# Pairing with an exposed strand: edits to a minibinder for an Aspergillus AA1-like domain

An exposed strand edge poses an awkward chemical problem. Its backbone wants hydrogen-bonding partners, while the side chains around it ask for something different at every step. The target here is an AA1-like domain-containing protein from Aspergillus, and the binder is an 84-residue minibinder.

Target sequence: MLFSKTAILAFALGVTSAYAANTVPVFVKLVGQDESTKLDVTYDTCMKMDLNGDVEAYQMVPADDGSFPICFSVVSEDCSGPPQAPWVEGGGVLEPAQFVGSLRCERS

Starting binder sequence: SEEKIEELAEEMKEELEKIFKENNIDVSGVEVEYDEGTNRLLIYYVQRPSPITEKHAEKAAEKLKPLLKKYREKLEEILEEEEQ

Predicted starting complex, target first:
């Protein structure tokens, strides 16, 4: 079932394009799923992740703003505590898979 | 040229490996690949999730940001030469 409310809300909030342009698309692949989950992560913001499973791989595709993102994942929901190794533009595999409670991305 | 881009990617890979090692970031299989569709150097690696301190993460970011900028600029120079 196609759900068009999200597309309509995004269009109705087109005035927030500058806010949306301050994001980086991050794709995560969860253990047990065949398809990636797209996350729109706001730069310089602790993004609470509400993922249903552990992350086994990630991919960060280039955003159209010319910058390179650097992201740090943390098991907490508020970016507190020790972060994991950085995620950079491109992708990575986590062996073993890891629970990600929050993600913080910075521009480079 | 494709040869110049491949040489640039190999240089970037070596610098990335050095930064990861200096900051106790446990990664393997670091590869840097030029993506023609986006004209970007994309970085791939396998990581063993191992928490690092916030200070180590800050130091890694301090080293990574100028490295990413340096190689972005060098790639742009190569691409501009090829346009002419």
């Amino acid at each position: 079932m196609l759900f068009s409310k999200t597309a309509i809300l995004a269009f109705a909030l087109g005035v927030t394009s500058a806010y949306a342009a301050n994001t980086v698309p991050v794709f995560v692949k969860l253990v047990g799923q065949d398809e990636s989950t797209k996350l729109d992560v706001t730069y310089d913001t602790c993004m609470k992740m509400d993922l249903n499973g552990d992350v086994e791989a990630y991919q960060m595709v280039p955003a159209d703003d010319g910058s390179f993102p650097i992201c740090f994942s943390v098991v907490s929901e508020d970016c507190s505590g020790p972060p994991q190794a950085p995620w950079v533009e491109g992708g990575g595999v986590l062996e073993p898979a890891q629970f990600v409670g929050s993600l913080r991305c910075e521009r480079s | 040229s494709e040869e110049k881009i491949e040489e640039l990617a190999e240089e970037m890979k070596e610098e990335l490996e050095k930064i990861f090692k200096e900051n106790n970031i446990d990664v393997s299989g670091v590869e840097v690949e030029y993506d023609e569709g986006t004209n970007r150097l994309l970085i791939y690696y396998v990581q063993r999730p191992s928490p690092i301190t916030e200070k180590h993460a800050e130091k890694a970011a301090e080293k990574l940001k100028p490295l990413l900028k340096k190689y972005r600029e060098k790639l742009e120079e190569i691409l501009e030469e090829e346009e002419q």

On the target, the strand running through Val88, Glu89, Gly90, Gly91, Val93, Leu94 and Glu95 is the edge to be paired. Beside it lie a greasy patch (Phe68, Ile70, Phe72), a proline-rich loop (Pro82 to Pro86) and an acidic residue, Glu106. The starting binder lays its second strand, Arg40 to Gln47, along that edge. Its second helix covers the greasy patch, and the loop between them, around Pro49 to Ile52, meets the proline-rich loop.

Structures and outcomes alike are computed: a model predicts each complex and judges how well it should bind, and nothing here has been measured. Each trial changes the running best, and an edit is carried forward only when it is predicted to improve on it.

## 1. p.Ser50Leu

What happens when a small polar residue in the binder's connecting loop becomes a large greasy one?

Result: p.Ser50Leu comes out far behind in the prediction, so the starting design remains the running best. In that design, the backbone of the binder's Ser50 hydrogen-bonds to target Gln84. With leucine, the model no longer settles on a dependable placement. The serine side chain does not make that bond, so the likelier problem is leucine's extra bulk and greasiness in a tight spot.

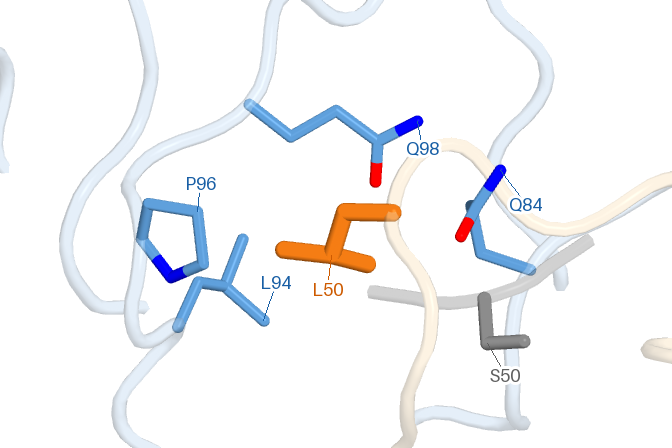
Close-up of p.Ser50Leu, with the old side chain in gray, the new one in orange and target residues Gln84, Leu94, Pro96 and Gln98 in blue, the variant being laid onto the earlier design's pose. Only one of the repeated predictions is pictured each time, with dashes for its possible hydrogen bonds; the text follows the consensus of the predictions, so the two can differ.

## 2. p.Ile43Tyr

Can a larger aromatic ring do the work of a branched aliphatic side chain in the middle of the binder's strand?

Result: p.Ile43Tyr is expected to hurt badly, and the running best stays unchanged. The binder's Ile43 rests on target Val88 and pairs through its backbone with target Glu89 and Gly91. Tyr43 still covers Val88 and adds contact with Glu89, but the backbone pairing with Glu89 disappears. Nearby, the binder's Thr38, Arg40 and Leu42 each lose a contact too. The bigger side chain probably disturbs the strand pairing more than its added surface repays.

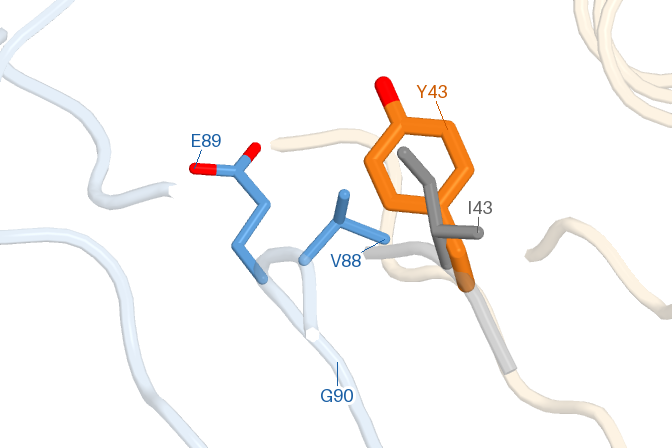
Close-up of p.Ile43Tyr with target residues Val88, Glu89 and Gly90.

## 3. p.Gln47Leu

Would the far end of the binder's strand do better with a greasy side chain of similar size?

Result: for p.Gln47Leu the predicted effect is strongly negative, and the edit is dropped. The binder's Gln47 lies against target Ala85 and Leu94, while its backbone pairs with target Val93 and Glu95. Those neighbors look friendly to leucine, yet the model finds no reliable arrangement for the variant. Losing the polar amide may be what matters, though the starting contacts alone do not show why.

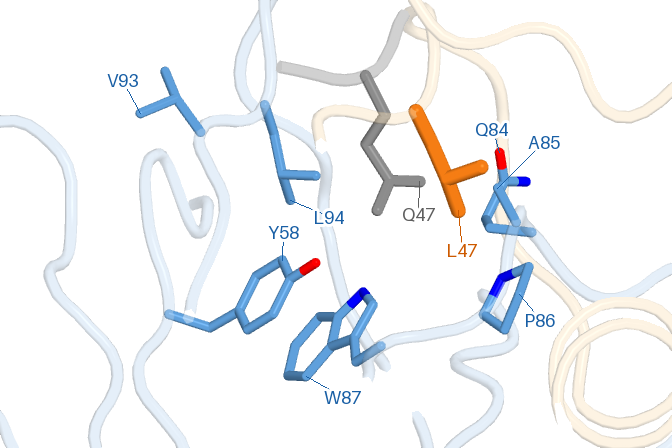
Close-up of p.Gln47Leu, laid onto the earlier design's pose, with target residues Tyr58, Gln84, Ala85, Pro86, Trp87, Val93 and Leu94.

## 4. p.Arg72Glu

What does reversing the charge near the end of the binder's second helix do?

Result: predicted binding is far weaker with p.Arg72Glu, and the running best keeps its arginine. The binder's Arg72 lies against target Phe68, and the glutamate variant has no trustworthy predicted placement. A positive charge can sit favorably against an aromatic ring, whereas a negative one generally does not, which may explain the loss.

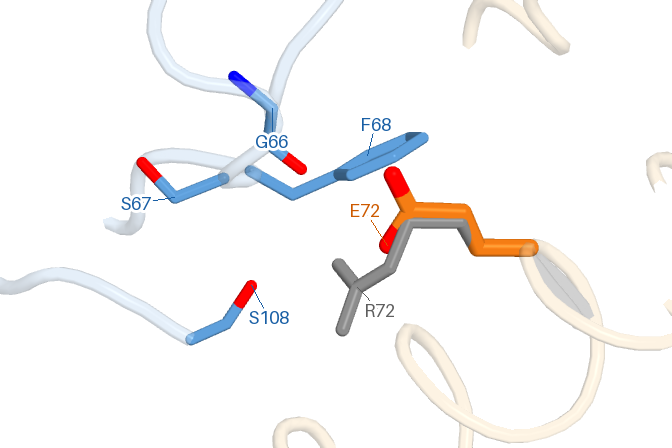
Close-up of p.Arg72Glu, laid onto the earlier design's pose, with target residues Gly66, Ser67, Phe68 and Ser108.

## 5. p.Gln47Trp

If leucine fails at position 47, does a broad aromatic side chain fare any better?

Result: p.Gln47Trp comes out behind, plainly though not drastically, and is not kept. Trp47 holds on to target Ala85 and Leu94, adds target Gln84 and preserves both backbone pairings. Elsewhere the binder's Arg40 loses target Phe68, Tyr45 loses Val88 and Pro49 loses Pro96. More contact at the edited residue therefore does not bring a better prediction. Tryptophan's size may be shifting its neighbors.

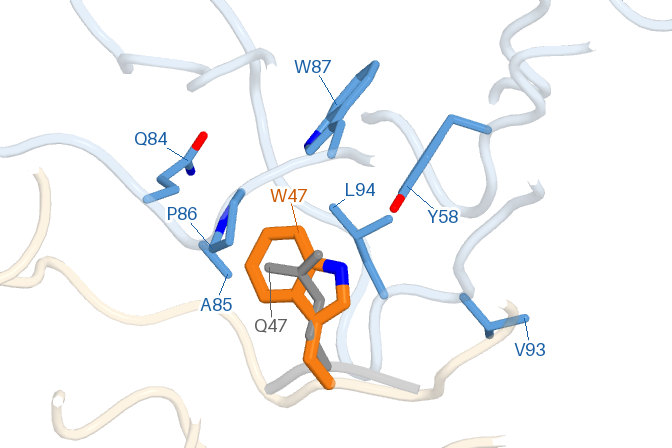
Close-up of p.Gln47Trp with target residues Tyr58, Gln84, Ala85, Pro86, Trp87, Val93 and Leu94.

## 6. p.Gln47Arg

Does a long, positively charged side chain suit the same position?

Result: p.Gln47Arg is expected to hurt severely, leaving the running best as it was. Arg47 keeps every contact listed for Gln47, including the backbone pairing with target Val93 and Glu95. The losses are at the binder's Tyr45, which no longer packs against target Val88, and at Ser50, whose backbone bond to target Gln84 is gone. Together with the leucine and tryptophan trials, this suggests that position 47 favors a side chain that is polar, uncharged and moderate in size.

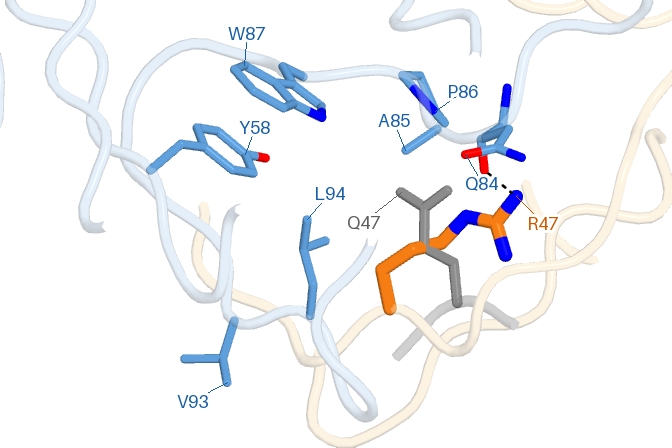
Close-up of p.Gln47Arg with target residues Tyr58, Gln84, Ala85, Pro86, Trp87, Val93 and Leu94.

## 7. p.Val46Met

Can a longer, more flexible side chain reach further from the binder's strand?

Result: it can, but p.Val46Met falls far behind in the prediction and goes no further. The binder's Val46 touches target Glu95. Met46 keeps that contact and also reaches target Phe3. An extra greasy contact would usually look welcome, so the contacts do not explain this result.

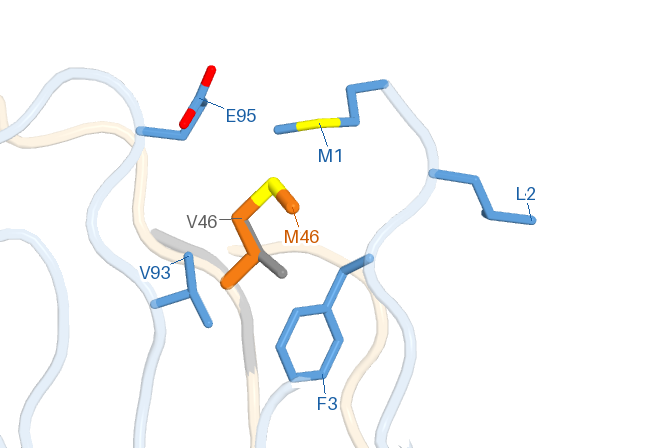
Close-up of p.Val46Met, with the old binder laid onto the new pose, and target residues Met1, Leu2, Phe3, Val93 and Glu95.

## 8. p.Glu54Leu

At the start of the binder's second helix, is an acidic residue better replaced by a greasy one?

Result: predicted binding is weaker with p.Glu54Leu, so the glutamate stays. The binder's Glu54 has only marginal contact with target Gly81 and Pro83, and Leu54 has no lasting contact at all. The binder's Ala57 gains target Pro83, while Arg40 loses Phe68. One plausible reading is that leucine exposes a greasy side chain without finding it a partner.

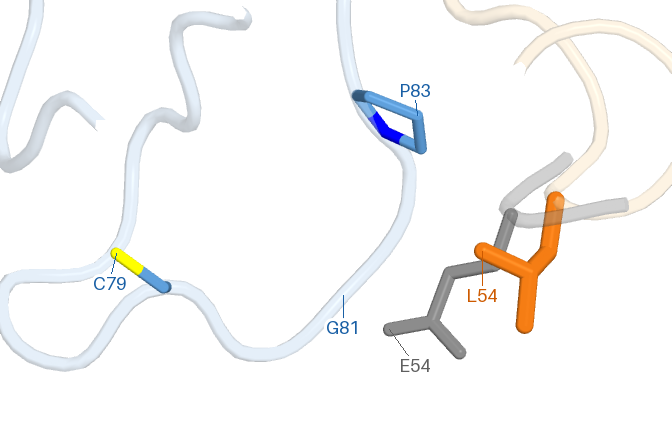
Close-up of p.Glu54Leu with target residues Cys79, Gly81 and Pro83.

## 9. p.Leu64Ser

How much depends on a greasy side chain in the middle of the second helix?

Result: a great deal, by this prediction: p.Leu64Ser comes out far behind, and the running best is unchanged. The binder's Leu64 packs against target Pro86. With serine there, the complex loses its well-defined predicted placement. Serine is small and polar, so it probably cannot replace the greasy surface that leucine offers the proline.

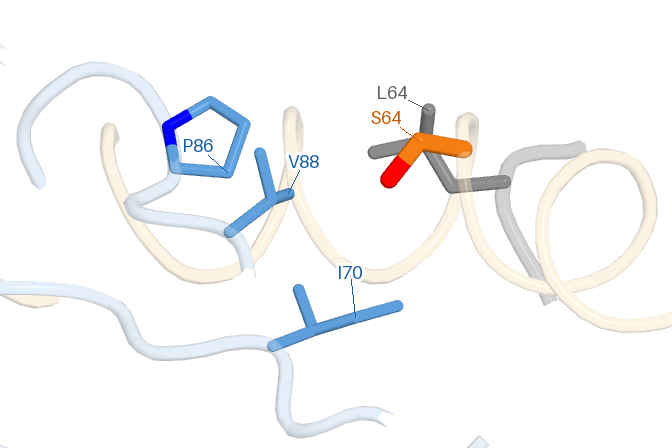
Close-up of p.Leu64Ser, laid onto the earlier design's pose, with target residues Ile70, Pro86 and Val88.

## 10. p.Lys65His

Can histidine stand in for lysine beside the target's acidic residue?

Result: the predicted effect of p.Lys65His is strongly negative, and lysine is retained. The binder's Lys65 forms a salt bridge with target Glu106 and also lies against Ile70 and Ser108. The histidine variant yields no pose the model trusts. Histidine is shorter and usually mostly uncharged at neutral pH, so it is likely a poor substitute in that salt bridge.

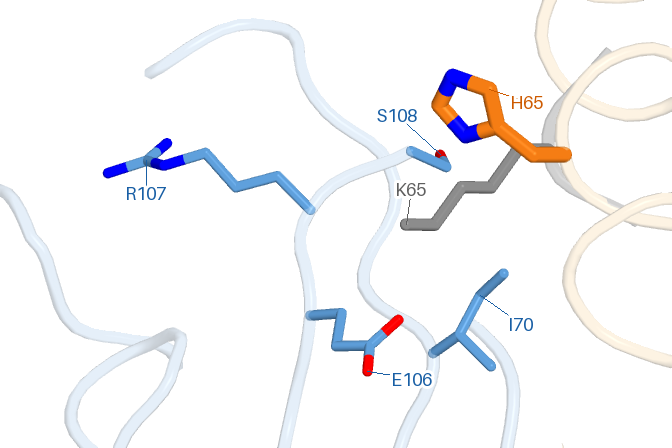
Close-up of p.Lys65His, laid onto the earlier design's pose, with target residues Ile70, Glu106, Arg107 and Ser108.

## 11. p.Ile25Leu

Does the exact shape of a greasy side chain matter in the binder's earlier loop?

Result: hardly, as p.Ile25Leu is predicted to bind about as well as the running best, and it is not carried forward. The binder's Ile25 packs on target Ala85 and Pro86, where Leu25 makes only light contact. Other contacts are exchanged: the binder's Glu54 and Ala57 gain target Pro83, while Tyr45, Pro49 and Ser50 each lose one. The similar size and greasiness of the two residues fit the level outcome.

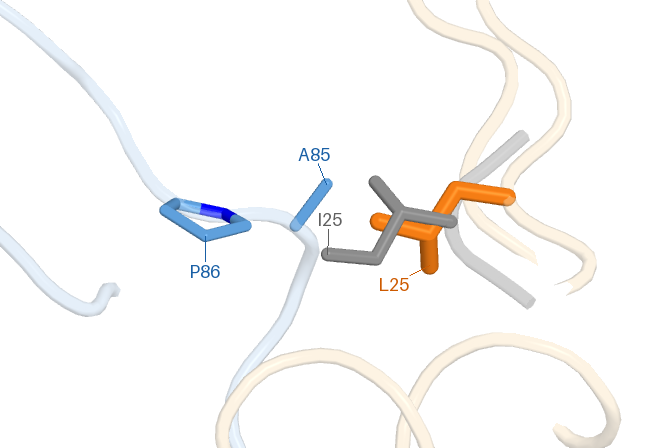
Close-up of p.Ile25Leu with target residues Ala85 and Pro86.

## 12. p.Leu41Gln

What if a strand residue with little target contact turns from greasy to polar?

Result: p.Leu41Gln is expected to do serious harm, and the running best keeps leucine. The binder's Leu41 only grazes target Phe68, yet the glutamine variant has no dependable predicted pose. So slight a contact does not account for so large a drop. The position may need a greasy side chain for the binder's own folding, but the contacts cannot confirm that.

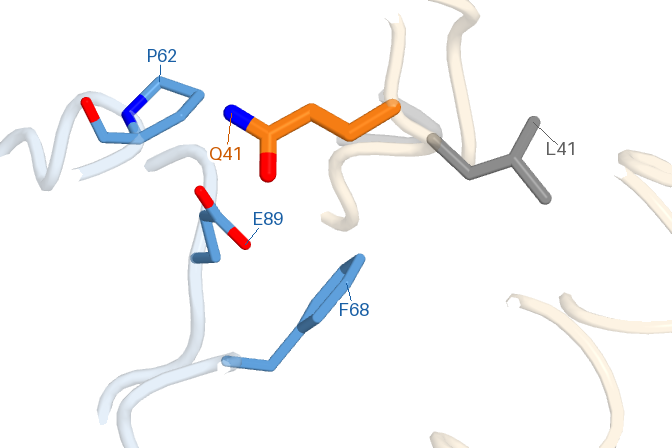
Close-up of p.Leu41Gln, laid onto the earlier design's pose, with target residues Pro62, Phe68 and Glu89.

## 13. p.Leu42Phe

Does an aromatic ring improve on leucine next door?

Result: p.Leu42Phe makes no real difference to predicted binding, and the running best stands. Phe42 touches the same target residues as the binder's Leu42: Pro62, Glu89 and Gly90. The binder's Arg40 side chain loses its hydrogen bond to the backbone of target Ala63, and Leu68 loses Phe68. Both side chains at 42 are greasy, which probably lets either serve here.

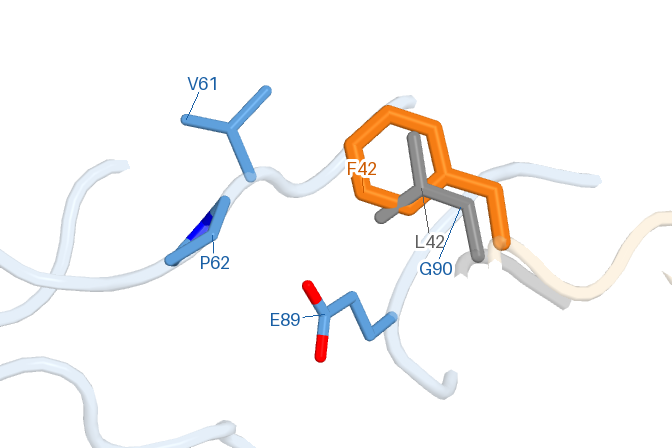
Close-up of p.Leu42Phe with target residues Val61, Pro62, Glu89 and Gly90.

## 14. p.Ile52Met

Back in the connecting loop, does a straighter, more flexible side chain change anything?

Result: p.Ile52Met comes out ahead in the prediction and becomes the new running best. The binder's Ile52 packs on target Pro83 and Gln84. Met52 keeps the backbone bond to Pro83 but turns its side chain to target Phe72. The binder's Arg40 side chain also gains a hydrogen bond to the backbone of target Ser67, Pro51 gains Gln84 and Ala57 gains Pro83. Methionine's flexibility may help it meet the aromatic ring.

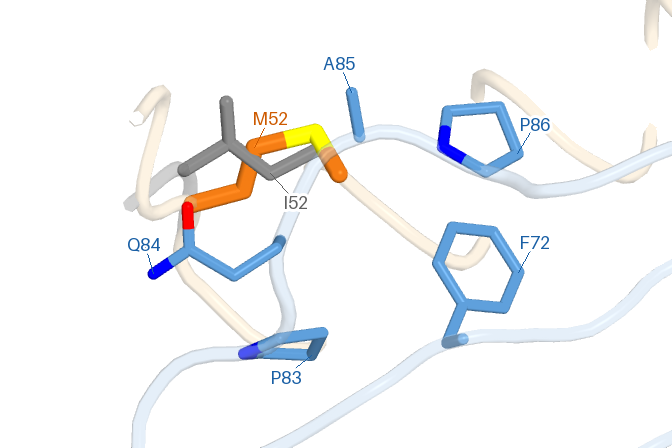
Close-up of p.Ile52Met, with the old binder laid onto the new pose, and target residues Phe72, Pro83, Gln84, Ala85 and Pro86.

## 15. p.Arg48Met

With Met52 in place, can the neighboring loop give up a positive charge?

Result: predicted binding is far weaker with p.Arg48Met, so the running best keeps Arg48 along with Met52. The binder's Arg48 lightly touches target Glu95 and Gln98, and Met48 keeps only the touch on Glu95. Further off, the binder's Arg40 loses its bond to the backbone of target Ser67, Tyr45 loses Val88, and Gln47 loses its hydrogen bond to Tyr58. Removing a positive charge near an acidic residue is a likely part of the cost.

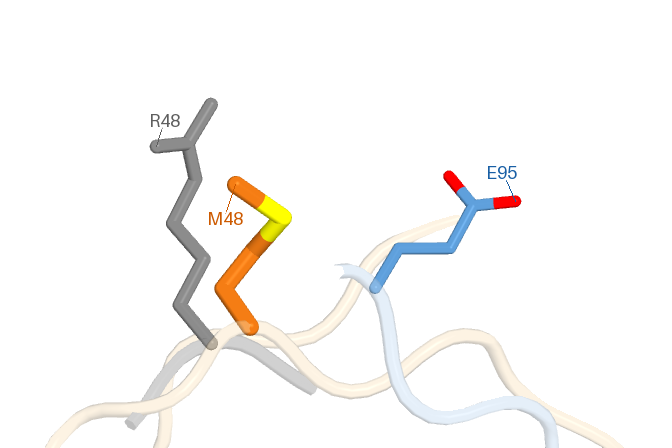
Close-up of p.Arg48Met with target residue Glu95.

## 16. p.Ala60Val

Can a slightly larger greasy residue on the second helix matter where alanine has no lasting target contact?

Result: yes, p.Ala60Val is expected to help, and it joins Met52 in the running best. Val60 itself only brushes target Pro86. Its neighbors change more: the binder's Leu64 gains target Ile70, and the side chain of Arg72 gains a hydrogen bond to the backbone of target Gly66. The added bulk may nudge the helix into a better fit, though Val60's own contact is too slight to explain the gain.

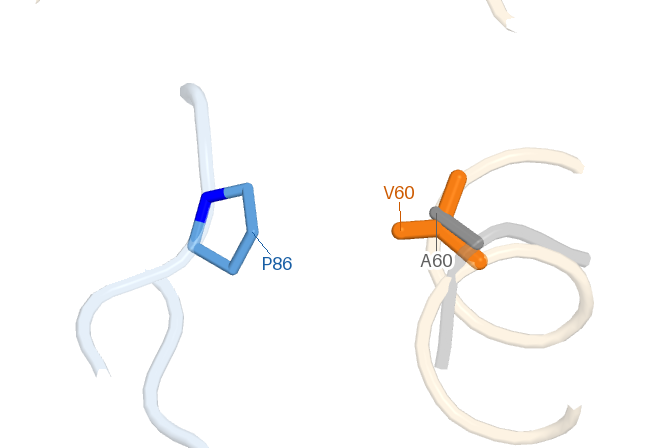
Close-up of p.Ala60Val with target residue Pro86.

## The best design

The overall best design is the last running best, which carries p.Ile52Met/p.Ala60Val. It is predicted to bind far better than the starting design, and its modelled interface is confident.

Final binder sequence: SEEKIEELAEEMKEELEKIFKENNIDVSGVEVEYDEGTNRLLIYYVQRPSPMTEKHAEKVAEKLKPLLKKYREKLEEILEEEEQ

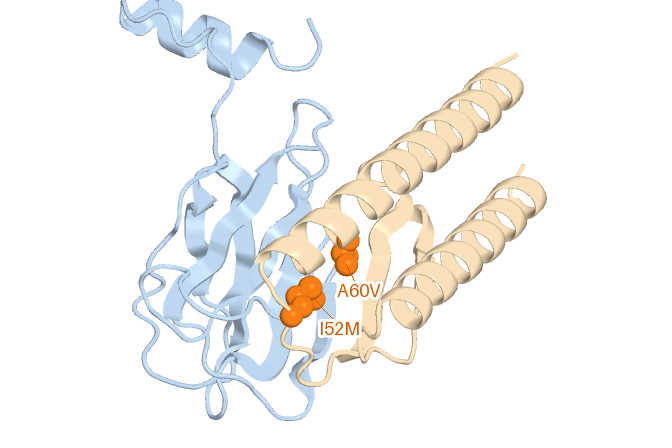
The whole final complex, with the target in pale blue, the binder in pale orange and the side chains that differ from the start shown as orange spheres.

## What this target wants from a binder

The predictions favor a binder strand that pairs its backbone with target residues Glu89, Gly91, Val93 and Glu95. Within it, position 43 favors isoleucine over the larger tyrosine, and position 46 favors valine over methionine, for reasons the contacts leave open. Position 42 accepts either leucine or phenylalanine, while position 41 should stay greasy despite its slight target contact. Position 47 appears to want glutamine: leucine, tryptophan and arginine all fare worse, even where the backbone pairing survives.

In the loops, position 25 tolerates either isoleucine or leucine beside target Ala85 and Pro86. Serine is favored over leucine at position 50, and methionine over isoleucine at position 52, close to target Pro83 and Phe72. Arginine at position 48 is worth keeping near target Glu95.

On the second helix, the predictions favor leucine at position 64 against target Pro86, lysine at 65 for target Glu106, and arginine at 72 beside target Phe68. Glutamate is preferred to leucine at position 54, and valine to alanine at 60.

What to avoid follows from these trials: a negative charge facing Phe68, a weakened partner for Glu106, a small polar residue against Pro86, and extra bulk where the strands pair. A further caution is that new contacts at an edited residue do not guarantee a better prediction, as Met46 and Trp47 both show.